# A nanobody against a carboxymuconolactone decarboxylase-like protein, one mutation at a time

Our target was the carboxymuconolactone decarboxylase-like domain-containing protein.

Target sequence: MTPDVPDRAALAQLAPRLARLAEETLFGDIWQRPTLSARERSLITLAILASLGWVQQLPWHIAFARQNGLSRDELEELFTHLAFYAGLPAAVTAVGYLPPREEVTPCR

Starting nanobody, numbered sequentially along the chain: EVQLVESGGGQVETGGSLRLSCQASGSVSSIISMAWFRQRPGKEREFVATIFRKTGTTTYGSSVKGRFTISRDNAKSTVYLQMNSLKPEDTAVYYCYAIAFFSSSWGQGTQVTVSS

A model of the two together, with the target as the first chain:
Amino acid sequence: MTPDVPDRAALAQLAPRLARLAEETLFGDIWQRPTLSARERSLITLAILASLGWVQQLPWHIAFARQNGLSRDELEELFTHLAFYAGLPAAVTAVGYLPPREEVTPCR
Amino acid sequence: EVQLVESGGGQVETGGSLRLSCQASGSVSSIISMAWFRQRPGKEREFVATIFRKTGTTTYGSSVKGRFTISRDNAKSTVYLQMNSLKPEDTAVYYCYAIAFFSSSWGQGTQVTVSS
């Protein structure tokens, strides 16, 4: 059994320097540098997480990718592309973290 | 946990302007970025704009670039969406979304209606 990924408060308690590095350097600096957009950085990050099997990190980074302008269809395409470079099992596992395909049905 | 409340929706004529607000409460210091999404009738939610809390860096969806402006007031934990040159195609429910370190929150949505 692996422990759940700590949230911000838990990480700050467990490893305060790592929490500061994540907040200030990773998200506060690297992610905001203009040479690569946040959209491009999300694609890179998700590909790495899925390929290395760090699946506990996928739900949060999928949400972050959506906020960075990636659609569900684009994320599905990313993981489909990934199958040919990191293997079908990694791709199938990663697709399992996407929300179900939605059919928008007007109710009113 | 972060709670979001949108306001400022309403009805406006084509070519008009509207300003949406989203006030965050709770663990607001943990917010990495805040965004606006919208859901047009019969469509999936689509990305509109994002702003990073710390640096104010912004990104826009292609359909709104040049017409919409996202901004923030960190002292009030509030994000704004200034919508100019509105078109009927901009009619949607607009949702505020916040992503914080390993958590995320949606607002309830505010209706924007642009009449011909």

All structures and outcomes here were computed from models of the interface; nothing was measured at the bench.

## Step 1: F52H and A100M

We began with two mutations made together. Phe52, in the binder's CDR2, packed against the target's Gln32, Ala38 and Phe64. Ala100, in CDR3, used its backbone to hydrogen-bond to the target's Trp60. F52H put a smaller, more polar ring at the first position, and A100M a longer, oily chain at the second.

The pair ranked worse than the starting design, which stayed the best design so far. Neither new side chain could be placed with confidence. Histidine's polarity may have suited the greasy patch around Phe64 poorly, but the two effects could not be separated.

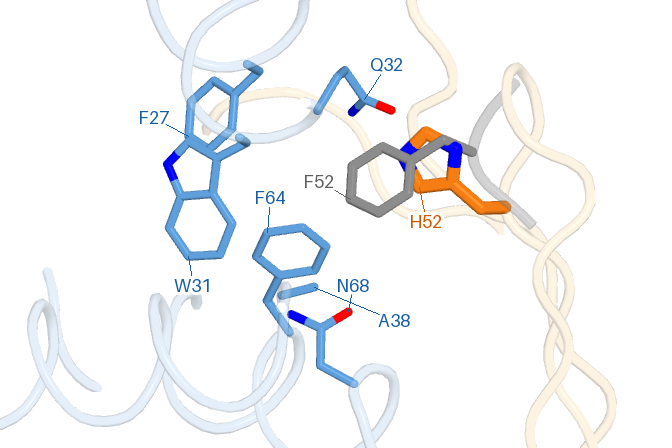
F52H in close-up, with the old side chain in gray, the new one in orange and target residues including Gln32, Ala38 and Phe64 in blue. Only one of the repeated predictions is pictured each time, with dashes for its possible hydrogen bonds; only those that persist from model to model count as bonds in the text.

## Step 2: F101P

Next came a single mutation in CDR3. Phe101 lay against the target's Arg8, Leu11, Ala22 and Phe27. F101P replaced that broad aromatic ring with a small, rigid one.

The calculation favored the change, and the proline design became the best design so far. Pro101 touched Glu23 and Phe27, fewer neighbors than phenylalanine had. The direct contacts therefore don't explain the gain; a stiffer loop is one possible reason.

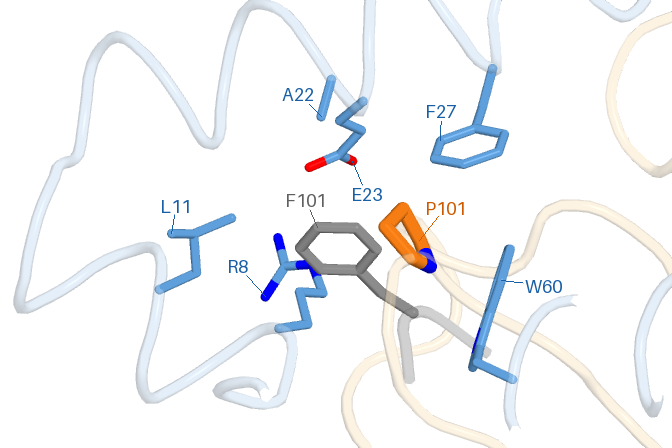
F101P in close-up, with the target's Arg8, Leu11, Ala22, Glu23, Phe27 and Trp60.

## Step 3: F102I

With Pro101 in place, the neighboring Phe102 packed on the target's Asp7, Leu11 and Ala22. Two of those, Leu11 and Ala22, had been partners of the old Phe101. F102I kept the position oily but swapped the flat ring for a smaller, branched chain.

Predicted binding was far weaker, so Phe102 stayed. The model gave no reliable position for Ile102. The likeliest reason is the loss of aromatic surface.

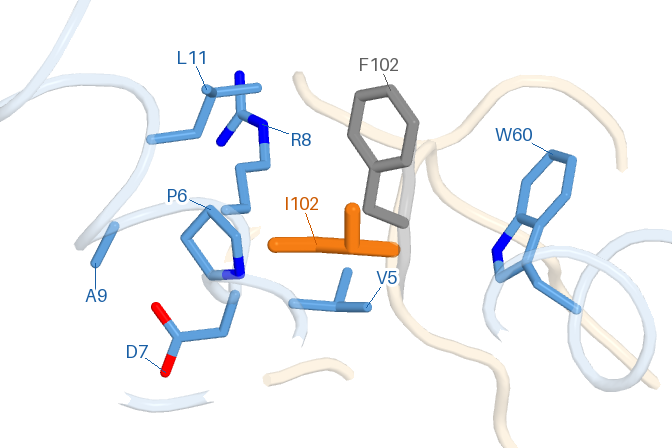
F102I in close-up, with target residues including Val5, Asp7, Leu11 and Trp60.

## Step 4: M34D

We then moved to CDR1, where Met34 made only slight contact with the target's Gln67. M34D exchanged a flexible, oily side chain for a short, negatively charged one.

This was a poorer predicted binder than the best design so far, and Met34 was retained. Asp34 had no dependable placement. Since the old residue hardly met the target, lost contact explains little; a charge may instead have disturbed the binder's own packing.

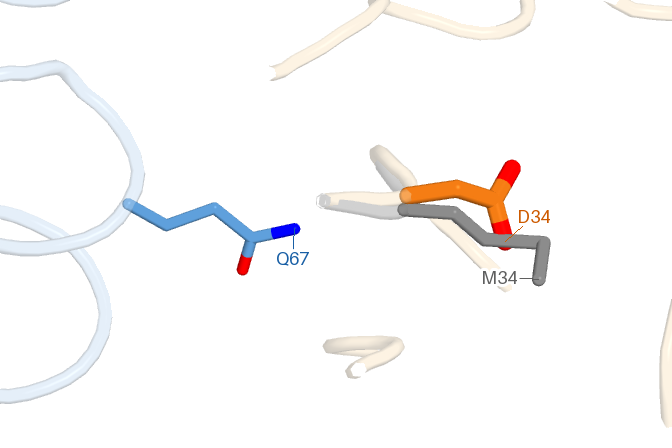
M34D in close-up, with the target's Gln67.

## Step 5: F52L

Back in CDR2, Phe52 still packed on the target's Gln32, Ala38 and Phe64. F52L preserved the oily character of the position but removed the ring.

The leucine design scored below the best design so far, and Phe52 was kept. Leu52 could not be positioned confidently. Leucine covers less surface than phenylalanine and cannot offer a flat face to Phe64, which may account for the drop.

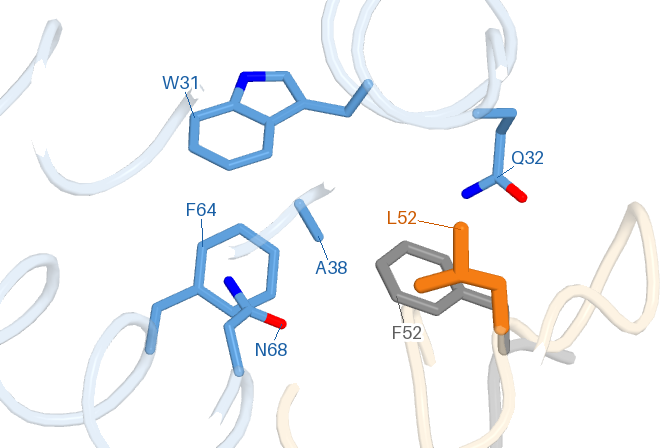
F52L in close-up, with target residues including Gln32, Ala38 and Phe64.

## Step 6: F52Y

The same position was tested again, this time with the ring retained. F52Y added just one hydroxyl group to the side chain resting on Gln32, Ala38 and Phe64.

That, too, was disfavored by the calculation, so phenylalanine remained. Again the new side chain's location was uncertain. Taken with the leucine result, this suggests that the pocket suited a ring without an added polar group.

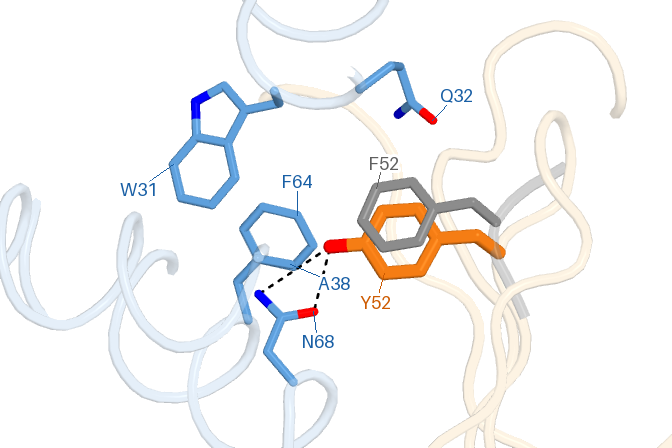
F52Y in close-up, with target residues including Trp31, Gln32, Ala38 and Phe64.

## Step 7: S30R and S103N

Two mutations at separate sites followed. Ser30, in CDR1, sat against the target's Arg8, while Ser103, in CDR3, held Trp60 through a backbone hydrogen bond. S30R introduced a long, positive side chain, and S103N a larger polar one.

The double mutant ranked worse and was not carried forward. The model was unsure where either residue went. Arg30 would have brought a positive charge near the positive Arg8, a plausible source of repulsion, though S103N may have contributed as well.

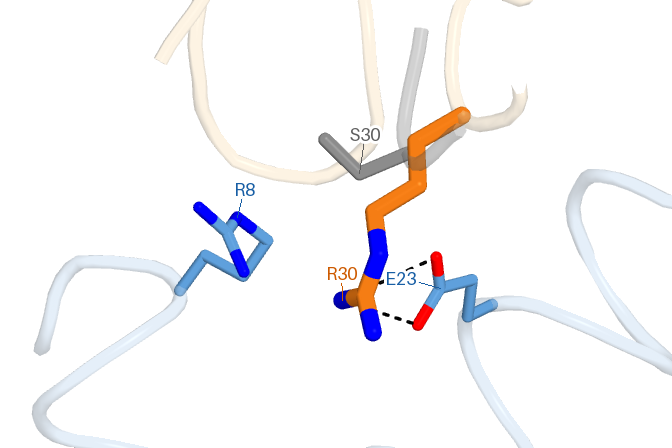
S30R in close-up, with the target's Arg8 and Glu23.

## Step 8: Y97W and I99M

Both mutations here were in CDR3. Tyr97 packed on the target's Gln67, and Ile99 on Trp60, Ala63, Phe64 and Gln67. Y97W brought in a larger aromatic, and I99M a longer, more flexible oily chain.

Predicted binding came out stronger, and the pair was carried forward. Trp97 reached Ala63 and Arg66 as well as Gln67, to which its backbone also hydrogen-bonded. Met99 kept all four of its predecessor's neighbors. Elsewhere, Thr50's side chain gained a hydrogen bond to the backbone of Gln67, while Ser33 lost its own backbone bond to that residue. Tryptophan's extra surface probably helped, but the two mutations were not tested apart.

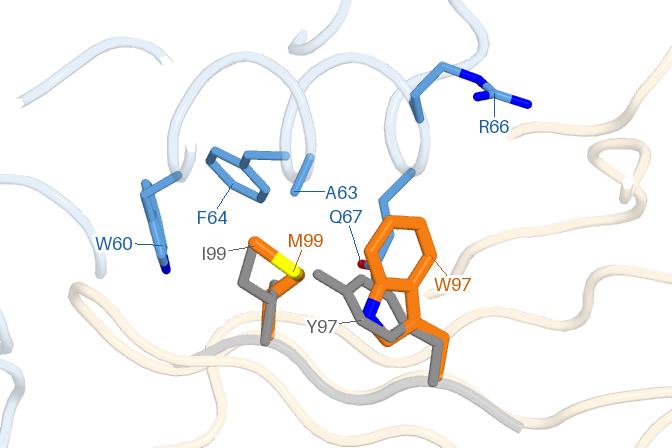
Y97W and I99M in close-up, with the target's Trp60, Ala63, Phe64, Arg66 and Gln67.

## Step 9: S33Y

Ser33, in CDR1, made a hydrogen bond to the target's Gln67. S33Y kept a hydroxyl group but placed it at the end of a bulky aromatic ring.

The tyrosine design scored far below the best design so far, and Ser33 stayed. No trustworthy pose emerged for Tyr33. Size is the natural suspect: a small residue had been sitting close to Gln67, perhaps with little room to spare.

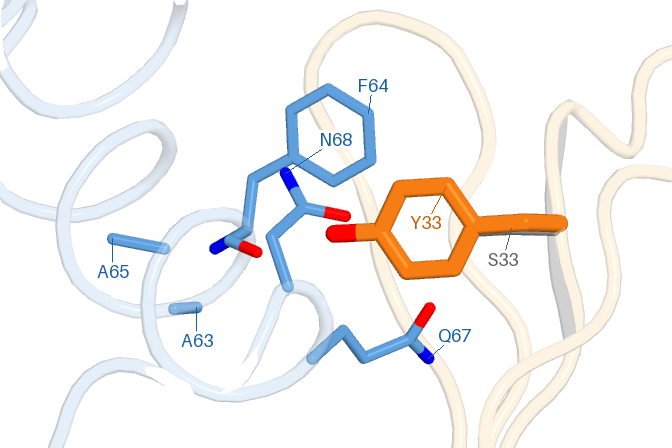
S33Y laid onto the earlier design's pose, with target residues including Ala63, Phe64 and Gln67.

## Step 10: M99I and P101F

This step put two starting residues back into CDR3. Met99 packed on Trp60, Ala63, Phe64 and Gln67. Pro101 touched Arg8, Glu23 and Phe27, and shared a backbone-to-backbone hydrogen bond with Arg8.

Together, the reversions made a poorer predicted binder, so Met99 and Pro101 were kept. Ile99 met the same four target residues, and Phe101 returned to Arg8, Leu11, Ala22 and Phe27. What went missing was the backbone bond to Arg8, which may have mattered more than the restored aromatic contacts.

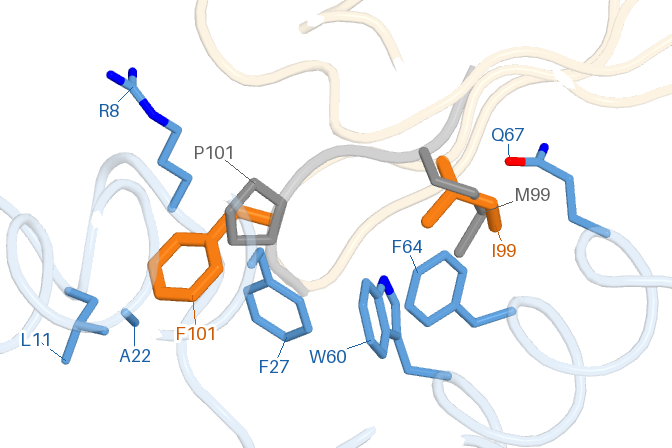
M99I and P101F in close-up, with target residues including Arg8, Phe27, Trp60 and Phe64.

## Step 11: I32F and S33P

Now two neighbors in CDR1 changed at once. Ile32 packed on the target's Phe27, Trp60 and Phe64, and Ser33 hydrogen-bonded to Gln67. I32F enlarged the first side chain; S33P replaced the second with a rigid ring.

The calculation strongly disfavored the combination, and both original residues remained. Neither replacement settled into a confident position. Proline's side chain cannot form the hydrogen bond that serine's can, which offers a partial reason, but the share owed to I32F stayed unknown.

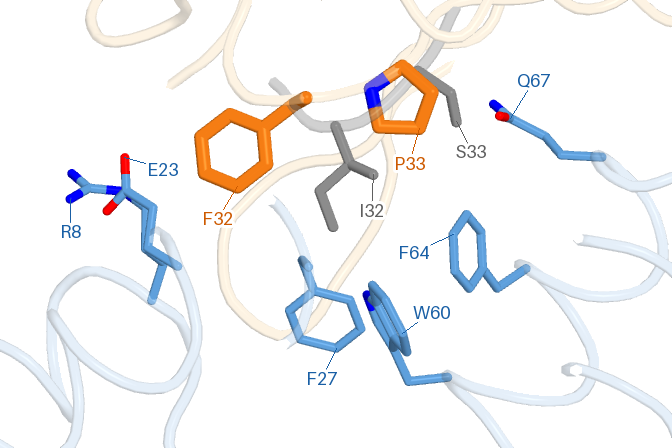
I32F and S33P laid onto the earlier design's pose, with target residues including Phe27, Trp60, Phe64 and Gln67.

## Step 12: I32A

Here Ile32 was changed alone. Its side chain still lay among Phe27, Trp60 and Phe64 of the target, and I32A trimmed it to a single methyl group.

The result was much weaker predicted binding, and isoleucine stayed. Ala32 was not confidently placed. Alanine is probably too small to fill the space between three large aromatic residues.

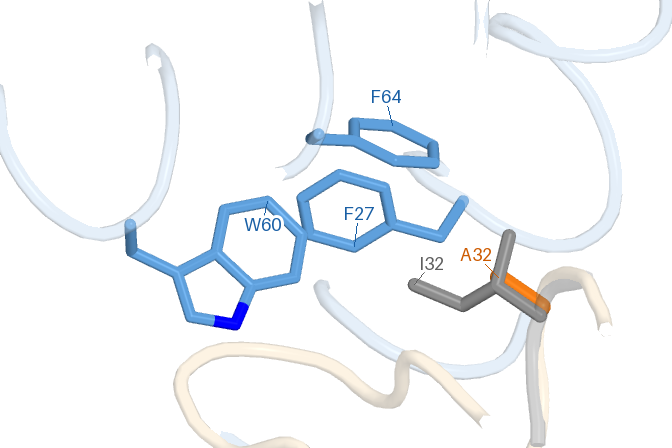
I32A in close-up, with the target's Phe27, Trp60 and Phe64.

## Step 13: I32L

A gentler mutation at the same position came next. I32L kept the size and oiliness of the residue facing Phe27, Trp60 and Phe64, changing only where the chain branches.

Even this ranked worse, so Ile32 held its place. Leu32 still packed on Phe27 and Phe64 but no longer on Trp60. Two backbone hydrogen bonds were also lost elsewhere, from Thr55 to Gln32 and from Pro101 to Arg8. Isoleucine's shape seems to have suited this aromatic cluster better.

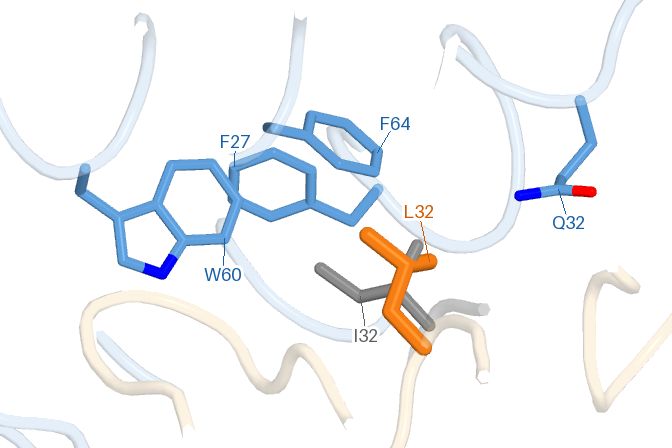
I32L in close-up, with the target's Phe27, Gln32, Trp60 and Phe64.

## Step 14: S103T

Ser103, near the end of CDR3, hydrogen-bonded to the target's Trp60 through its backbone. S103T added one methyl group and kept the hydroxyl.

The two designs ranked about level, and the serine version was retained. Thr103 made the same backbone bond, which could explain why so little changed. The binder's Glu44 also moved out of its unfavorable closeness to the target's Glu102, with no visible benefit to the ranking.

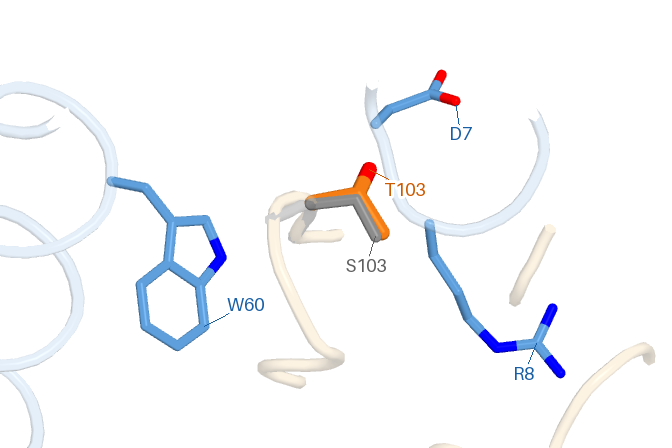
S103T in close-up, with the target's Asp7, Arg8 and Trp60.

## Step 15: M99L

Met99 packed on the target's Trp60, Ala63, Phe64 and Gln67. M99L substituted another oily side chain, shorter and branched.

Leucine ranked worse, and methionine stayed. Leu99 touched exactly the same four residues, so its own contacts don't explain the loss. The changes appeared elsewhere: the backbone bonds from Thr55 to Gln32 and from Pro101 to Arg8 vanished, and the binder's Glu1 came near the target's Asp7, where like charges would repel.

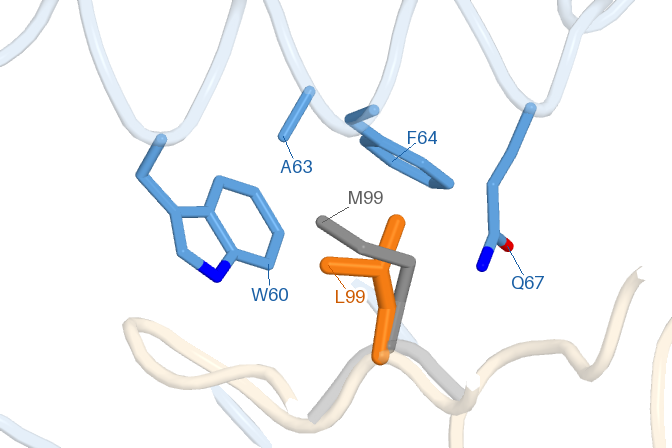
M99L in close-up, with the target's Trp60, Ala63, Phe64 and Gln67.

## Step 16: S30H

We returned to Ser30, which rested on the target's Arg8. S30H gave this CDR1 position a larger, polar ring.

The histidine design scored above its predecessor and became the best design so far. His30 packed on both Arg8 and Glu23, and formed a hydrogen bond to Glu23. Greater reach, with a polar group to offer the acidic Glu23, is a reasonable explanation.

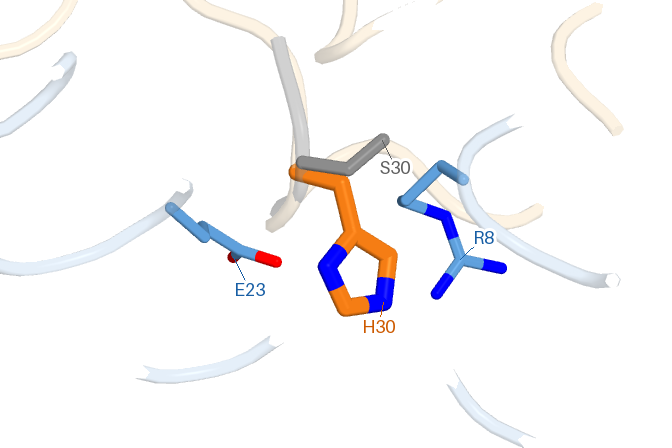
S30H in close-up, with the target's Arg8 and Glu23.

## Step 17: A100L and F102Y

Two more CDR3 mutations arrived together. Ala100 held Trp60 with a backbone hydrogen bond, and Phe102 packed on Asp7, Leu11, Ala22 and Phe27. A100L lengthened an oily side chain; F102Y retained the ring and added a hydroxyl.

This was a better predicted binder, and both mutations were carried forward. Leu100 preserved the backbone bond. Tyr102 lay against Val5, Asp7, Leu11, Phe27 and Trp60, while the binder's Glu1 gained a salt bridge with Arg8. The new contacts and opposite-charge pairing fit the improvement, but neither mutation can claim it alone.

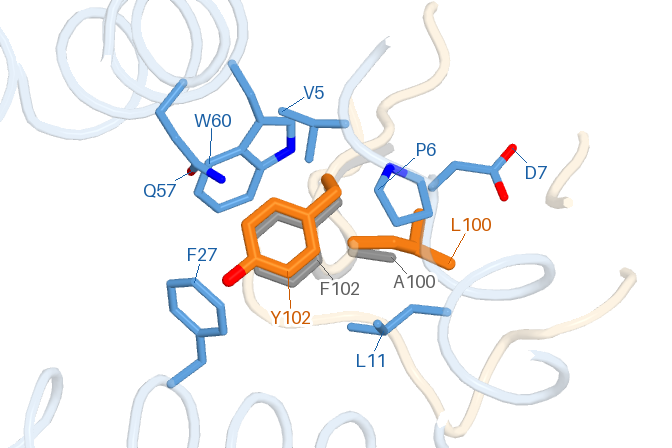
A100L and F102Y in close-up, with target residues including Val5, Asp7, Leu11, Phe27 and Trp60.

## Step 18: T50Q and Y102V

Thr50, in CDR2, used its side chain to hydrogen-bond to the backbone of Gln67. Tyr102 packed on Val5, Asp7, Leu11, Phe27 and Trp60. T50Q lengthened the first side chain, and Y102V reduced the second to a small, branched one.

The pair ranked far worse, leaving Thr50 and Tyr102 in place. Neither new residue had a confident position. Valine's loss of aromatic surface is a likely contributor, in keeping with the earlier F102I result, though T50Q may have done harm too.

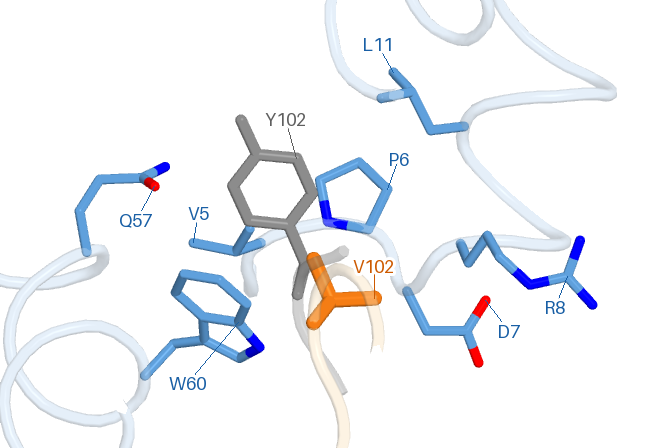
Y102V in close-up, with target residues including Val5, Asp7, Leu11 and Trp60.

## Step 19: K54R

Lys54, in CDR2, made only marginal contact with the target's Glu24, Gly28 and Gln32. K54R kept the positive charge on a differently shaped head group.

The calculation saw practically no difference, so lysine was retained. Arg54 did pack on Gly28 and hydrogen-bond to its backbone, and the binder's Lys43 gained a salt bridge with the target's Glu102. Why these additions brought no gain is not clear from the contacts.

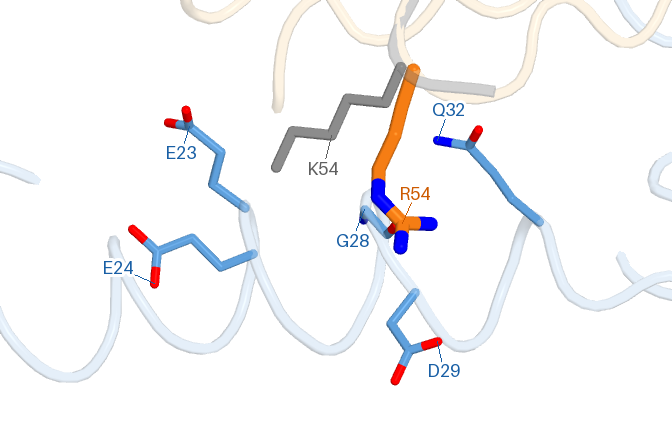
K54R in close-up, with target residues including Glu23, Glu24, Gly28 and Gln32.

## The design we ended with

The overall best was the design from step 17, carrying S30H, Y97W, I99M, A100L, F101P and F102Y. It ranked far better than the starting nanobody.

Final nanobody: EVQLVESGGGQVETGGSLRLSCQASGSVSHIISMAWFRQRPGKEREFVATIFRKTGTTTYGSSVKGRFTISRDNAKSTVYLQMNSLKPEDTAVYYCWAMLPYSSSWGQGTQVTVSS

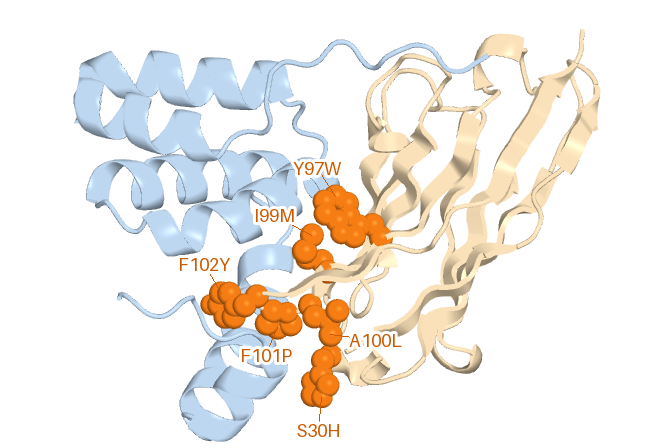
The whole final complex, with the target in pale blue, the binder in pale orange and the side chains that differ from the start as orange spheres.

## What this target wants from a binder

The predictions favor oily side chains of particular shapes around the target's Phe27, Trp60 and Phe64. At position 32, isoleucine outranked alanine and leucine. At position 52, phenylalanine outranked leucine and tyrosine, so both a ring and the absence of a hydroxyl seemed to matter. At position 99, methionine outranked leucine, although the contacts did not show why.

Position 102 needed an aromatic: isoleucine was much worse, and valine was too, though it came with T50Q. Tyrosine was favored there, but only alongside A100L. Tryptophan at 97 likewise shares its credit with I99M. Proline at 101 improved the ranking on its own.

Near Gln67, the predictions favor a small, hydrogen-bonding serine at position 33 and advise against tyrosine. Thr50 also bonded to Gln67, but its replacement was tested only in company. Beside Arg8 and Glu23, histidine suited position 30; arginine is a doubtful choice, having been tried only with S103N.

Finally, the predictions advise against an acidic residue at position 34, even though it hardly touches the target. They showed little preference between serine and threonine at 103, or between lysine and arginine at 54.